Target, a UBC core domain-containing protein: MEWHHSRTLQGNQFTIQTNFENRIYSLYIECGPNYPQTPPILKFNNKCNLPCVNQGNGRVDNLNLLKNWKETTTIEHLLTAIKQEMVANKGLKQPPEDAYY

Starting minibinder: PKSKFERIKERLEKMQKEYAERNPGAAALAPISLEEEEDGDGKKTYFLTENISLNNSNDDDDDDDEDEFLAFIAYLIRQLYQ

This is the structural model for those sequences.
């Protein structure tokens, strides 16, 4: 039995979409002496193209949980919110996986 | 005797190891790092390096395990302040 060569032609449609998919992002998180009364500082080590991330230094600035900080907010809540931003912005082209700030 | 920070750091490292064993793709993750700095007034700042990913997992259980892992890390960090 022989399969169709159409798989090869469909392979010509293969494009590497450089979104967040299957990438690992490293984040630096700083919790100061007044945490959790004050928010932590979050910074991407990998270059990450998101509206909430400063493209010059990787700092997460424009994130609602940080702007409206509550002392009950956890690091898990922050990371989940960032993952949600990634999903919402899946179409944004990303810098190479090995690009760092 | 081990300090509170040292006990929590050891627990974090153990959790990372157990998580990586349950999640073979996670074995390629950079190790989680937790460090402590103390200023001249004895006030402490903690620095965590953490990995996150977006997986188009066909297995929803993997997403729940990461959520539990992140929640435990958040809990351990909070314990440093209690």
């Amino acid at each position: 039995m022989e399969w169709h060569h159409s798989r090869t032609l469909q392979g010509n449609q293969f494009t590497i979409q450089t979104n967040f998919e299957n990438r690992i992002y490293s984040l630096y998180i700083e919790c100061g002496p007044n945490y959790p009364q004050t928010p932590p500082i979050l910074k991407f080590n990998n270059k990450c193209n998101l509206p909430c991330v400063n493209q010059g230094n990787g700092r997460v600035d424009n994130l609602n949980l940080l702007k409206n900080w509550k002392e009950t907010t956890t690091i898990e809540h922050l990371l989940t919110a960032i993952k949600q931003e990634m999903v919402a912005n899946k179409g944004l082209k990303q810098p190479p996986e090995d690009a760092y700030y | 005797p081990k300090s509170k920070f040292e006990r929590i750091k050891e627990r974090l490292e153990k959790m990372q190891k157990e998580y990586a064993e349950r999640n073979p793709g996670a074995a390629a993750l950079a190790p989680i790092s937790l460090e402590e700095e103390e200023d001249g007034d004895g006030k402490k700042t903690y620095f965590l390096t953490e990995n996150i990913s977006l997986n188009n997992s066909n297995d929803d259980d993997d997403d729940d395990d990461e959520d539990e892992f992140l929640a435990f890390i958040a809990y351990l960090i909070r314990q440093l302040y209690q």

Every structure and every effect on binding described here was predicted by computation, not measured.

## Mutant 1

The binder substitutions Phe47→Tyr/Glu50→Leu/Leu70→Trp raised computed binding, and this mutant became the template for further changes. Position 50, on the binder's second strand, kept its backbone hydrogen bond to target Leu27, while the new leucine added side-chain packing against target Leu27 and Leu79. Tyr47, on the same strand, lay against target Tyr28 and Glu30 as phenylalanine had. Trp70, on the second helix, took over the contacts with target Glu76 and Leu79. Binder Ser53 also gained a hydrogen bond to the backbone of target Arg23. Replacing a charge beside nonpolar residues plausibly helped, although no substitution was isolated.

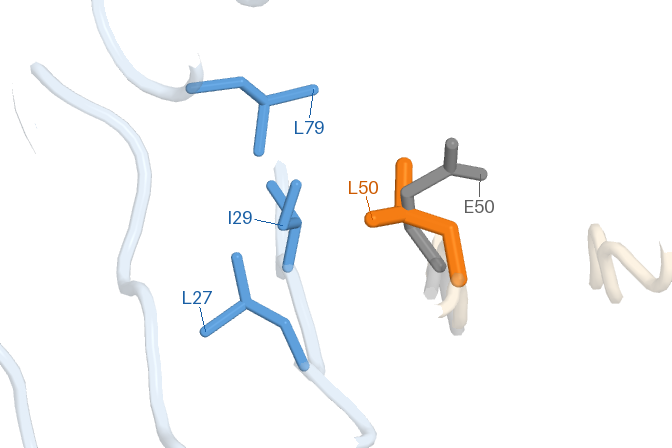
Glu50→Leu beside target Leu27, Ile29 and Leu79, with the old side chain in gray, the new one in orange and target residues in blue. Only one of the repeated predictions is pictured each time, with dashes for its possible hydrogen bonds; the text counts only contacts that most of the models share.

## Mutant 2

Leu50→Lys/Ser53→Lys was a poorer predicted binder than the template and was set aside. Lys50 preserved the backbone pairing but no longer rested against target Leu27 and Leu79. In the loop after the strand, Lys53 traded the bond to target Arg23 for contact with Asn22. A charge at position 50 probably suited its hydrophobic surroundings badly, though the loop change may have contributed.

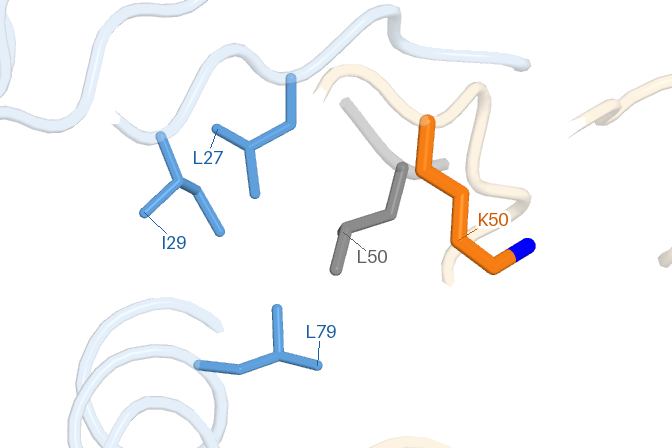
Leu50→Lys near target Leu27, Ile29 and Leu79.

## Mutant 3

With Tyr46→His/Glu66→Arg/Ile77→Asn, computed binding went down, so the template stood. His46 maintained the strand's backbone bond to target Cys31. On the helix, Arg66 lost the salt bridge to target Lys83, and polar Asn77 gave up isoleucine's contact with target Ile75, only grazing Tyr35 and Thr74. Binder Ile73 reached target Ile75 instead, apparently without making up for the combined changes.

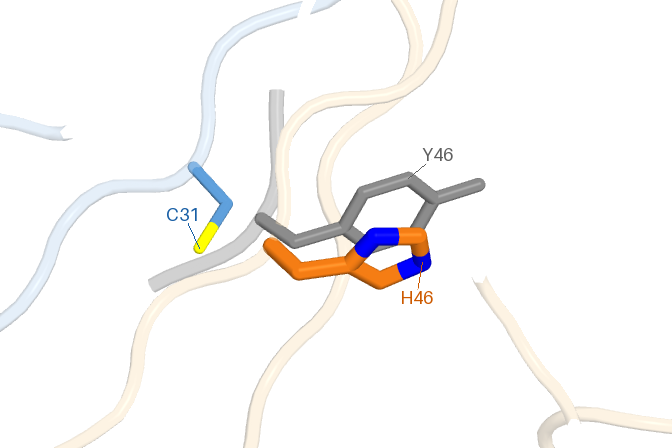
Tyr46→His next to target Cys31.

## Mutant 4

Thr45→Asn/Ile52→Glu/Leu54→Gln lowered computed binding sharply and was not kept. The mutant could not be placed reliably on the target, so its contacts were unknown. In the template, Thr45 had touched target Glu30 and Gly32, Ile52 had lain against target Tyr25, and loop residue Leu54 had nestled among target Phe20, Lys83, Met86 and Val87. Burying charged or polar groups on such a largely nonpolar surface would be costly, which may explain the loss.

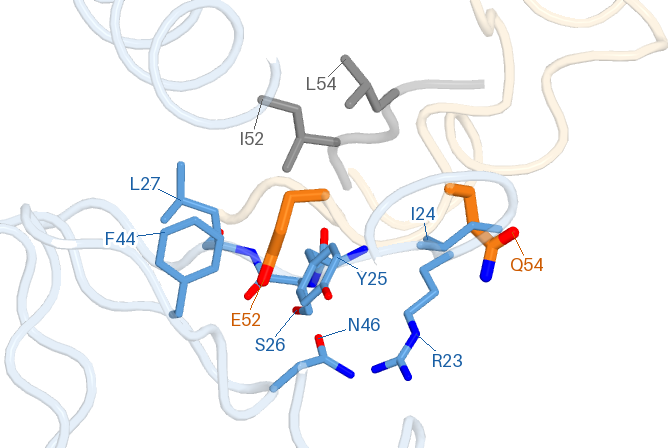
Ile52→Glu/Leu54→Gln laid onto the template's pose, with target Arg23 through Leu27 and Phe44.

## Mutant 5

Ile52→Thr/Asp67→His/Arg78→Val gave a far poorer predicted binder, leaving the template in place. The binder shifted: Thr52 paired with the backbone of target Asn22 and Arg23 instead of Tyr25, and binder Tyr46 gained a backbone bond to target Ile29. On the helix, His67 replaced a like-charge approach to target Glu76 with a hydrogen bond, while Val78 touched target Tyr35 in place of arginine's partners Pro36, Glu71 and Thr73. The strand seemed to have slipped out of register, perhaps because position 52 had become smaller and more polar.

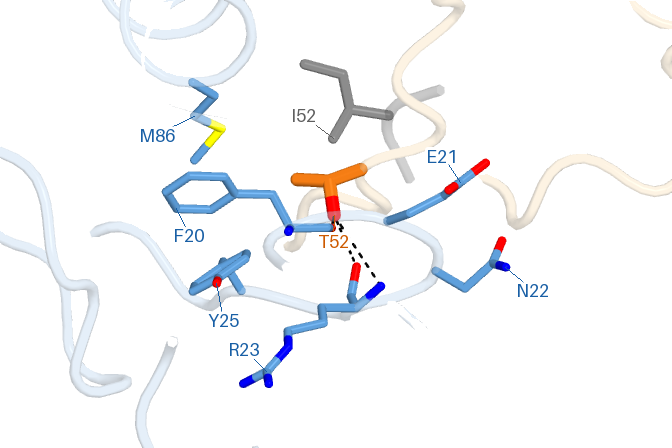
Ile52→Thr, with the old binder laid onto the new pose, near target Phe20, Asn22, Arg23, Tyr25 and Met86.

## Mutant 6

Computed binding was about the same after Asn51→Phe/Asn56→Tyr/Arg78→Thr, and the template was retained. Phe51, on the strand, added target Ser26 to the existing contact with Ile24. Loop position 56 had no lasting partner before or after. Thr78 surrendered arginine's packing against target Pro36 and its bonds to the backbone of Glu71 and Thr73. Either those contacts mattered little or the other substitutions offset their loss.

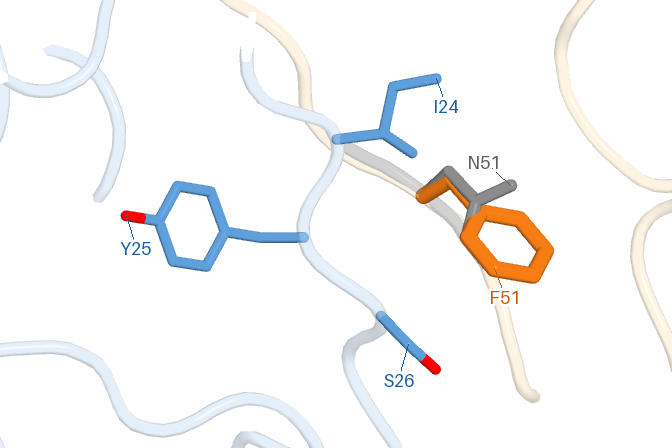
Asn51→Phe alongside target Ile24, Tyr25 and Ser26.

## Mutant 7

Leu29→Phe/Leu50→Glu/Arg78→His reduced computed binding and was dropped. Phe29, in a binder loop, still touched target Ile24, whereas His78 made no steady contact. Glu50 kept the backbone bond and reached target Leu79 but lost the packing against Leu27. Since removing Arg78 had been tolerated in mutant 6, the return of a charge at position 50 was the likelier cause.

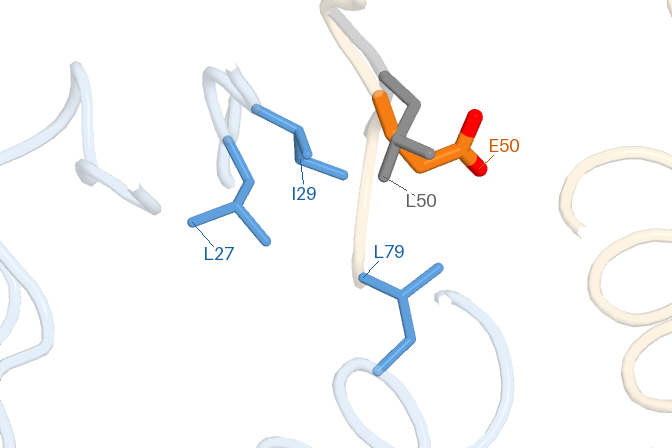
Leu50→Glu with target Leu27, Ile29 and Leu79.

## Mutant 8

Tyr47→Leu/Ile52→Asn/Tyr81→Met was a much poorer predicted binder and went no further. The pose moved again, with Asn52 pairing to target Asn22 and Arg23 rather than Tyr25, and Leu47 only skimming the target strand. Near the end of the binder helix, Tyr81 had bonded to the backbone of target Cys31 and Gly32 while packing against Cys31, Pro33 and Tyr35. Methionine merely touched target Cys31 and Ile75. The resemblance to mutant 5 suggested that a small polar residue at 52 loosened the register.

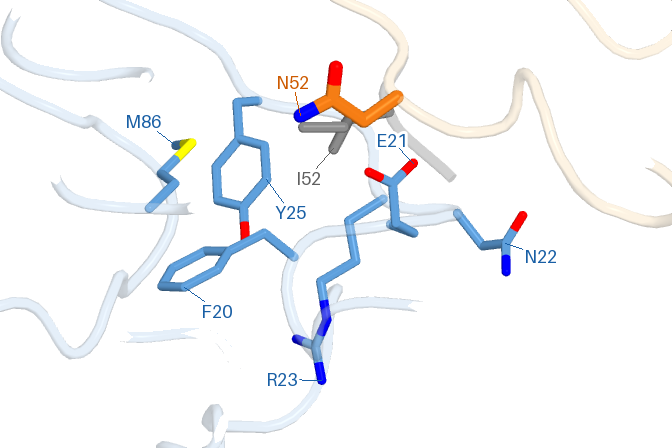
Ile52→Asn, with the old binder laid onto the new pose, near target Asn22, Arg23 and Tyr25.

## Mutant 9

Tyr47→Gln/Ile52→Tyr left computed binding essentially unchanged and did not replace the template. Tyr52 held the backbone pairing with target Tyr25 and leaned on Met86. Gln47 stayed against target Tyr28 but left Glu30, and binder Glu66 lost its salt bridge. Position 52 thus appeared able to take a larger side chain that offered a substantial nonpolar surface.

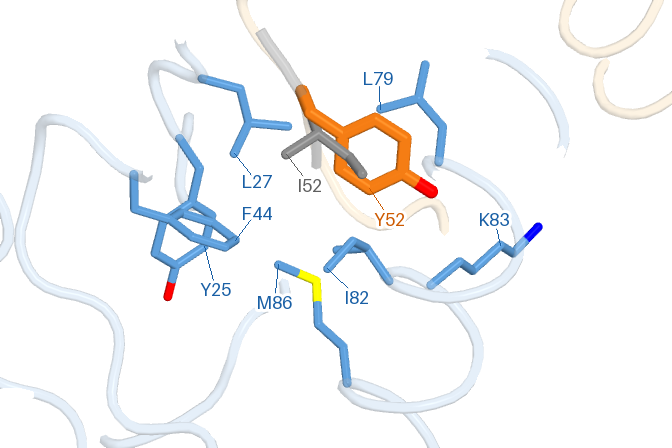
Ile52→Tyr among target Tyr25, Phe44, Leu79, Ile82 and Met86.

## Mutant 10

For Tyr47→Ala/Leu50→Ile/Tyr81→Leu, computed binding fell steeply, and the template stayed. Ile50 looked well accommodated against target Leu27, Ile29 and Leu79, and Ala47 still touched target Tyr28. Leu81, however, retained only the contact with target Tyr35, having neither tyrosine's hydroxyl nor its broad ring. That was the most visible loss, although the strand substitutions could have shared responsibility.

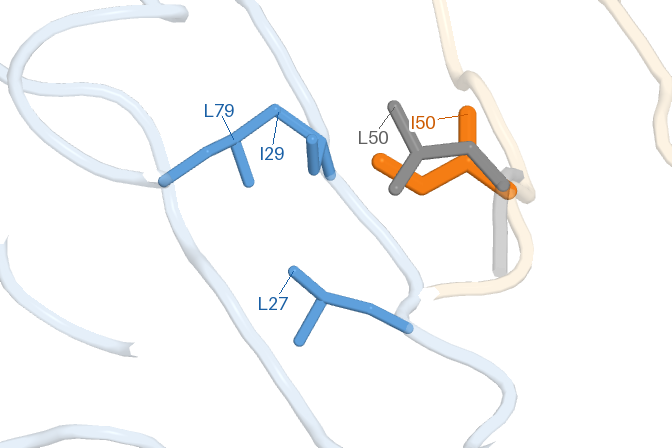
Leu50→Ile beside target Leu27, Ile29 and Leu79.

## Mutant 11

Tyr46→Glu/Trp70→Gln produced a far poorer predicted binder and was discarded. Glu46 lost the backbone bond to target Cys31, and nearby binder residues Lys43 and Thr45 came away from target Pro33 and Gly32, respectively. Gln70 kept contact with target Leu79 but not Glu76. This end of the strand seemed to peel away, suggesting that even backbone pairing depended on suitable side chains. The effects of the two aromatic losses could not be separated.

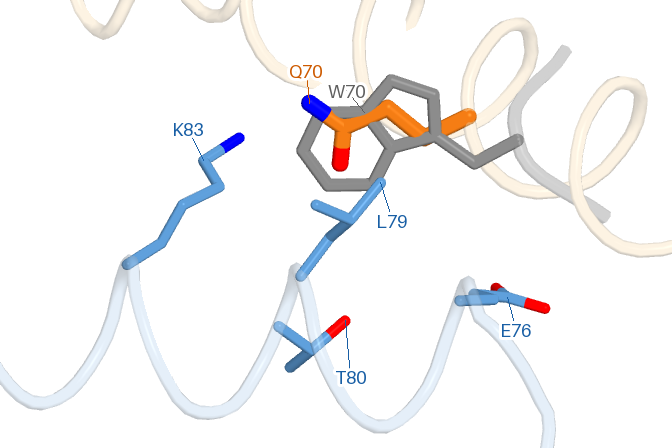
Trp70→Gln facing target Glu76, Leu79, Thr80 and Lys83.

## Mutant 12

Lys44→Tyr/Tyr47→Asn made no appreciable difference to computed binding, so the template carried on. Strand position 44 remained at the fringe of target Cys31, Gly32 and Pro33. Asn47 left target Glu30 but both touched and hydrogen-bonded to Tyr28. Together with mutant 9, this implied that position 47 did not need an aromatic ring.

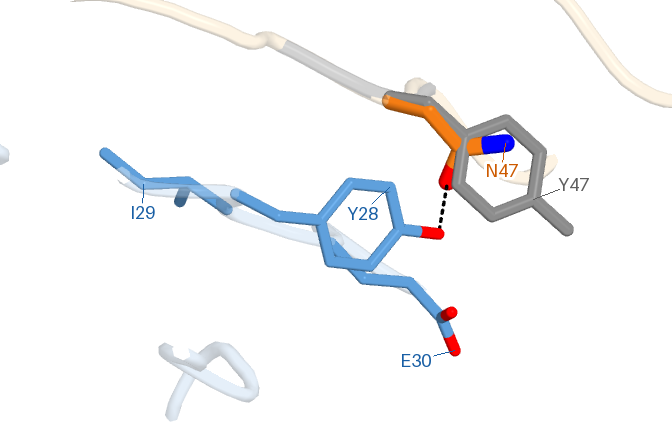
Tyr47→Asn with target Tyr28, Ile29 and Glu30.

## Mutant 13

After Gly25→Lys/Tyr81→Pro, computed binding dropped greatly, and neither substitution was kept. Lys25 gave a previously uninvolved binder loop position a bond to the backbone of target Asn22, packing against Ile24 and a salt bridge with Glu97. Pro81 lost all of tyrosine's contacts and, lacking an amide hydrogen, may also have disturbed the end of the helix. The damage at 81 probably outweighed anything the loop gained.

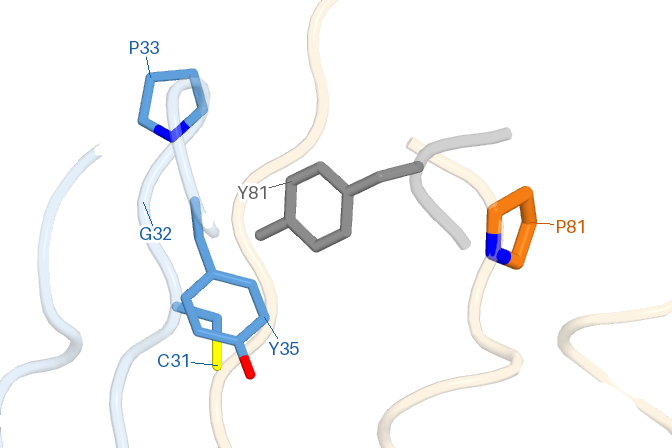
Tyr81→Pro near target Cys31, Gly32, Pro33 and Tyr35.

## Mutant 14

As a predicted binder, Leu29→Asn/Lys44→Arg was on a par with the template, which was kept. Asn29 let go of target Ile24, and Arg44 stayed as peripheral as lysine had been. Binder Leu50 also lost its packing against target Leu27, while binder Ile52 picked up target Ile82. Neither of the lost contacts seemed essential.

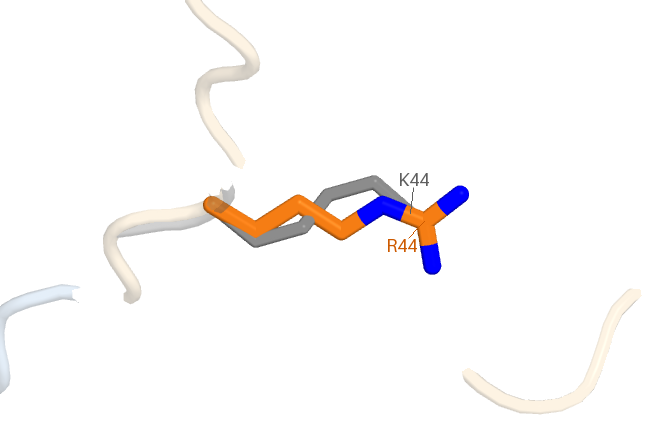
Lys44→Arg, with no target residue close enough to be drawn.

## Mutant 15

Leu50→Asp/Ile52→His/Leu54→His sent computed binding far down and was not adopted. No dependable model of the complex emerged, so there were no new contacts to interpret. The substitutions removed the aliphatic side chains that had covered target Leu27, Leu79, Tyr25, Phe20 and Met86. As in mutant 4, making this stretch polar probably deprived the binder of a hydrophobic anchor.

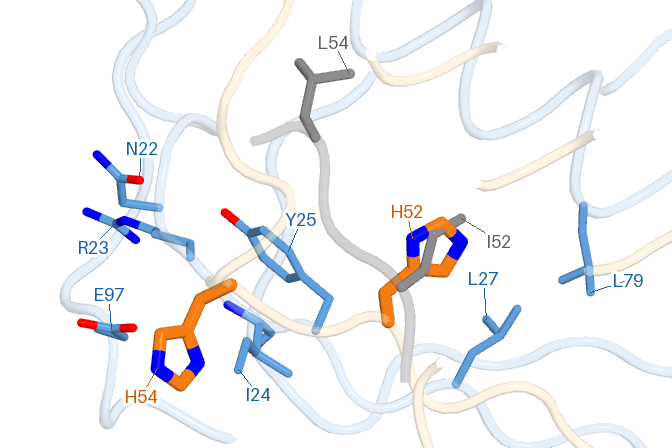
Ile52→His/Leu54→His laid onto the template's pose, near target Asn22 through Tyr25, Leu27 and Leu79.

## Mutant 16

Asn51→Pro/Leu54→Met/Ala74→Leu yielded a much poorer predicted binder, and the template remained. Pro51 only brushed target Ile24 and Tyr25, and Met54 kept leucine's partners except target Val87. On the helix, the bulkier Leu74 reached target Glu76 as well as Ile75. Meanwhile, binder Leu50 lost its packing against target Leu27 and Leu79. Proline may have distorted the strand, or Leu74 may have propped the binder away from the surface.

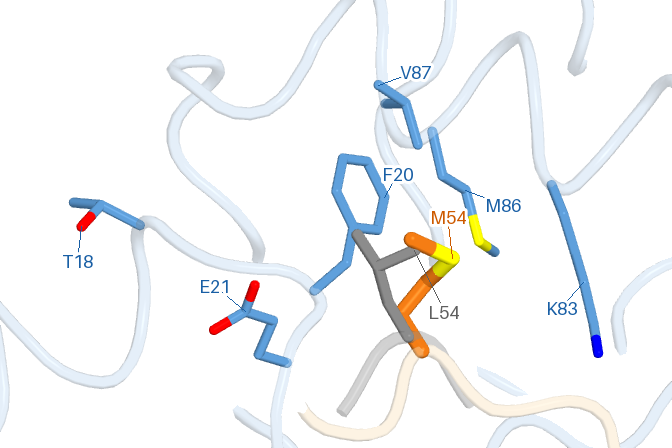
Leu54→Met among target Phe20, Lys83, Met86 and Val87.

## Mutant 17

With Glu66→Ile/Trp70→Tyr, computed binding went up, making this mutant the new template. Ile66 gave up the salt bridge and scarcely reached target Lys83, while Tyr70 sat against target Glu76 and Leu79 as tryptophan had. Elsewhere, binder Ala28 met target Ile24 and binder Leu50 met target Ile29. A smaller ring may have let the binder settle more snugly, but the contacts at the substituted positions did not themselves explain the gain.

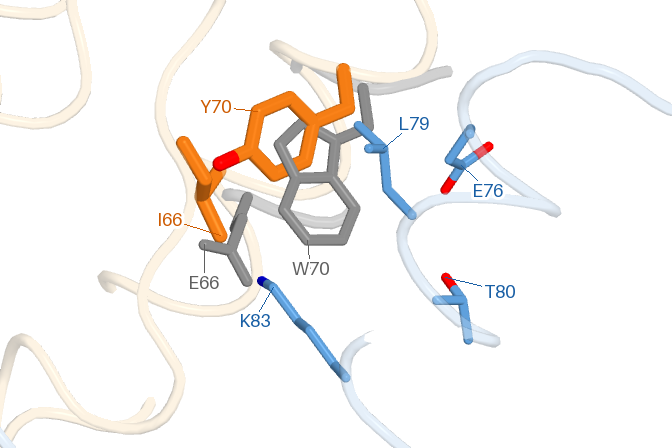
Glu66→Ile/Trp70→Tyr opposite target Glu76, Leu79, Thr80 and Lys83.

## Mutant 18

Ala28→Gly/Arg78→Leu/Tyr81→Phe was a poorer predicted binder than the new template and was set aside. Gly28 nearly lost touch with target Ile24. Leu78 lay against target Tyr35 and Pro36 without arginine's hydrogen bonds. Phe81 preserved the ring packing but could not bond to the backbone of target Cys31 and Gly32. Given the earlier tolerance at 78, the missing hydroxyl was a reasonable suspect, though it was not tested alone.

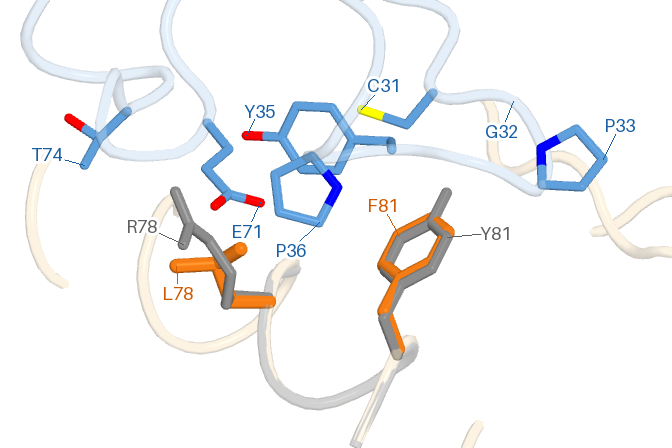
Arg78→Leu/Tyr81→Phe with target Cys31, Gly32, Pro33, Tyr35, Pro36 and Glu71.

## Mutant 19

Leu54→Ile/Tyr70→Phe brought computed binding down and was not carried forward. Ile54 touched target Lys83 and Met86 but no longer Phe20 or Val87, perhaps because branching nearer the backbone changed its reach. Phe70 kept the contacts with target Glu76 and Leu79. Binder Ala28, Leu50 and Ile52 also lost packing against target Ile24, Ile29 and Phe44, respectively. Shape seemed to matter even among similar side chains, though either substitution could have been responsible.

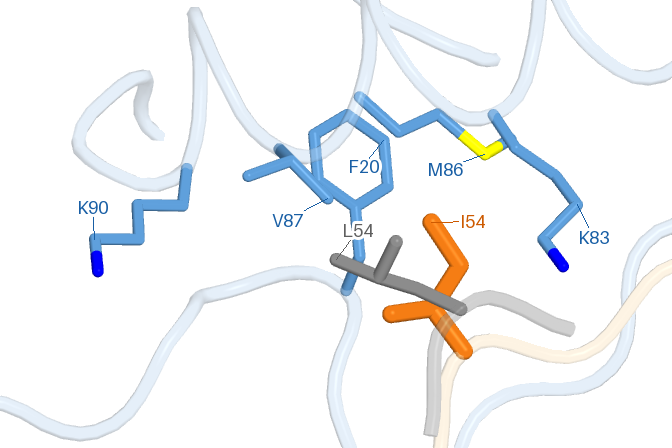
Leu54→Ile near target Phe20, Lys83, Met86, Val87 and Lys90.

## What the predictions favored

Mutant 17 was the best design overall and a far better predicted binder than the start. It carried Phe47→Tyr/Glu50→Leu/Glu66→Ile/Leu70→Tyr, and its interface was modelled with confidence.

Final sequence: PKSKFERIKERLEKMQKEYAERNPGAAALAPISLEEEEDGDGKKTYYLTLNISLNNSNDDDDDDDIDEFYAFIAYLIRQLYQ

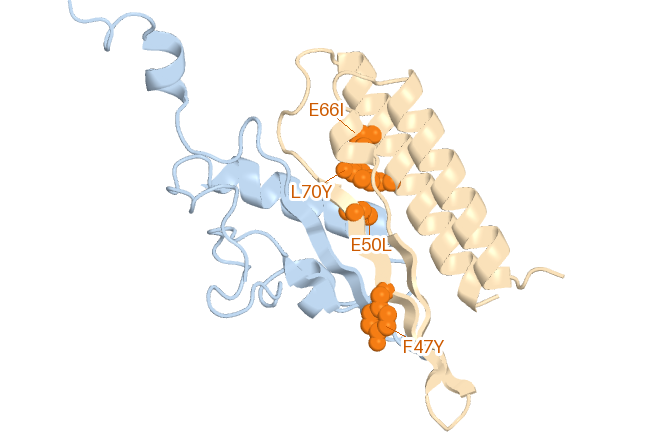
The whole final complex, with the target in pale blue, the binder in pale orange and side chains that differ from the start as orange spheres.

The predictions favored a binder strand held in register, with positions 46, 48, 50 and 52 pairing through the backbone with target Cys31, Ile29, Leu27 and Tyr25. Nonpolar side chains appeared to secure it: leucine at 50 against target Ile29 and Leu79, isoleucine or a large residue such as tyrosine at 52, and leucine at 54 against target Phe20, Met86 and Val87.

On the binder helix, they favored tyrosine at 70 over target Glu76 and Leu79, with Ala74 and Ile77 against target Ile75. Tyrosine at 81 offered both ring and hydroxyl to the target segment from Cys31 to Tyr35. Every mutant that replaced binder Tyr46, Leu54 or Tyr81 was a poorer predicted binder, though always with other substitutions present. Binder positions 29, 44, 47, 56 and 78 accepted some changes, and the salt bridge from 66 was dispensable.

The predictions argued against a charge at binder position 50, small polar or charged residues at 52, polar residues at 54, and proline at 51 or 81. Above all, they favored preserving the strand pairing, its hydrophobic anchors and Tyr81 over adding contacts at the edge of the interface.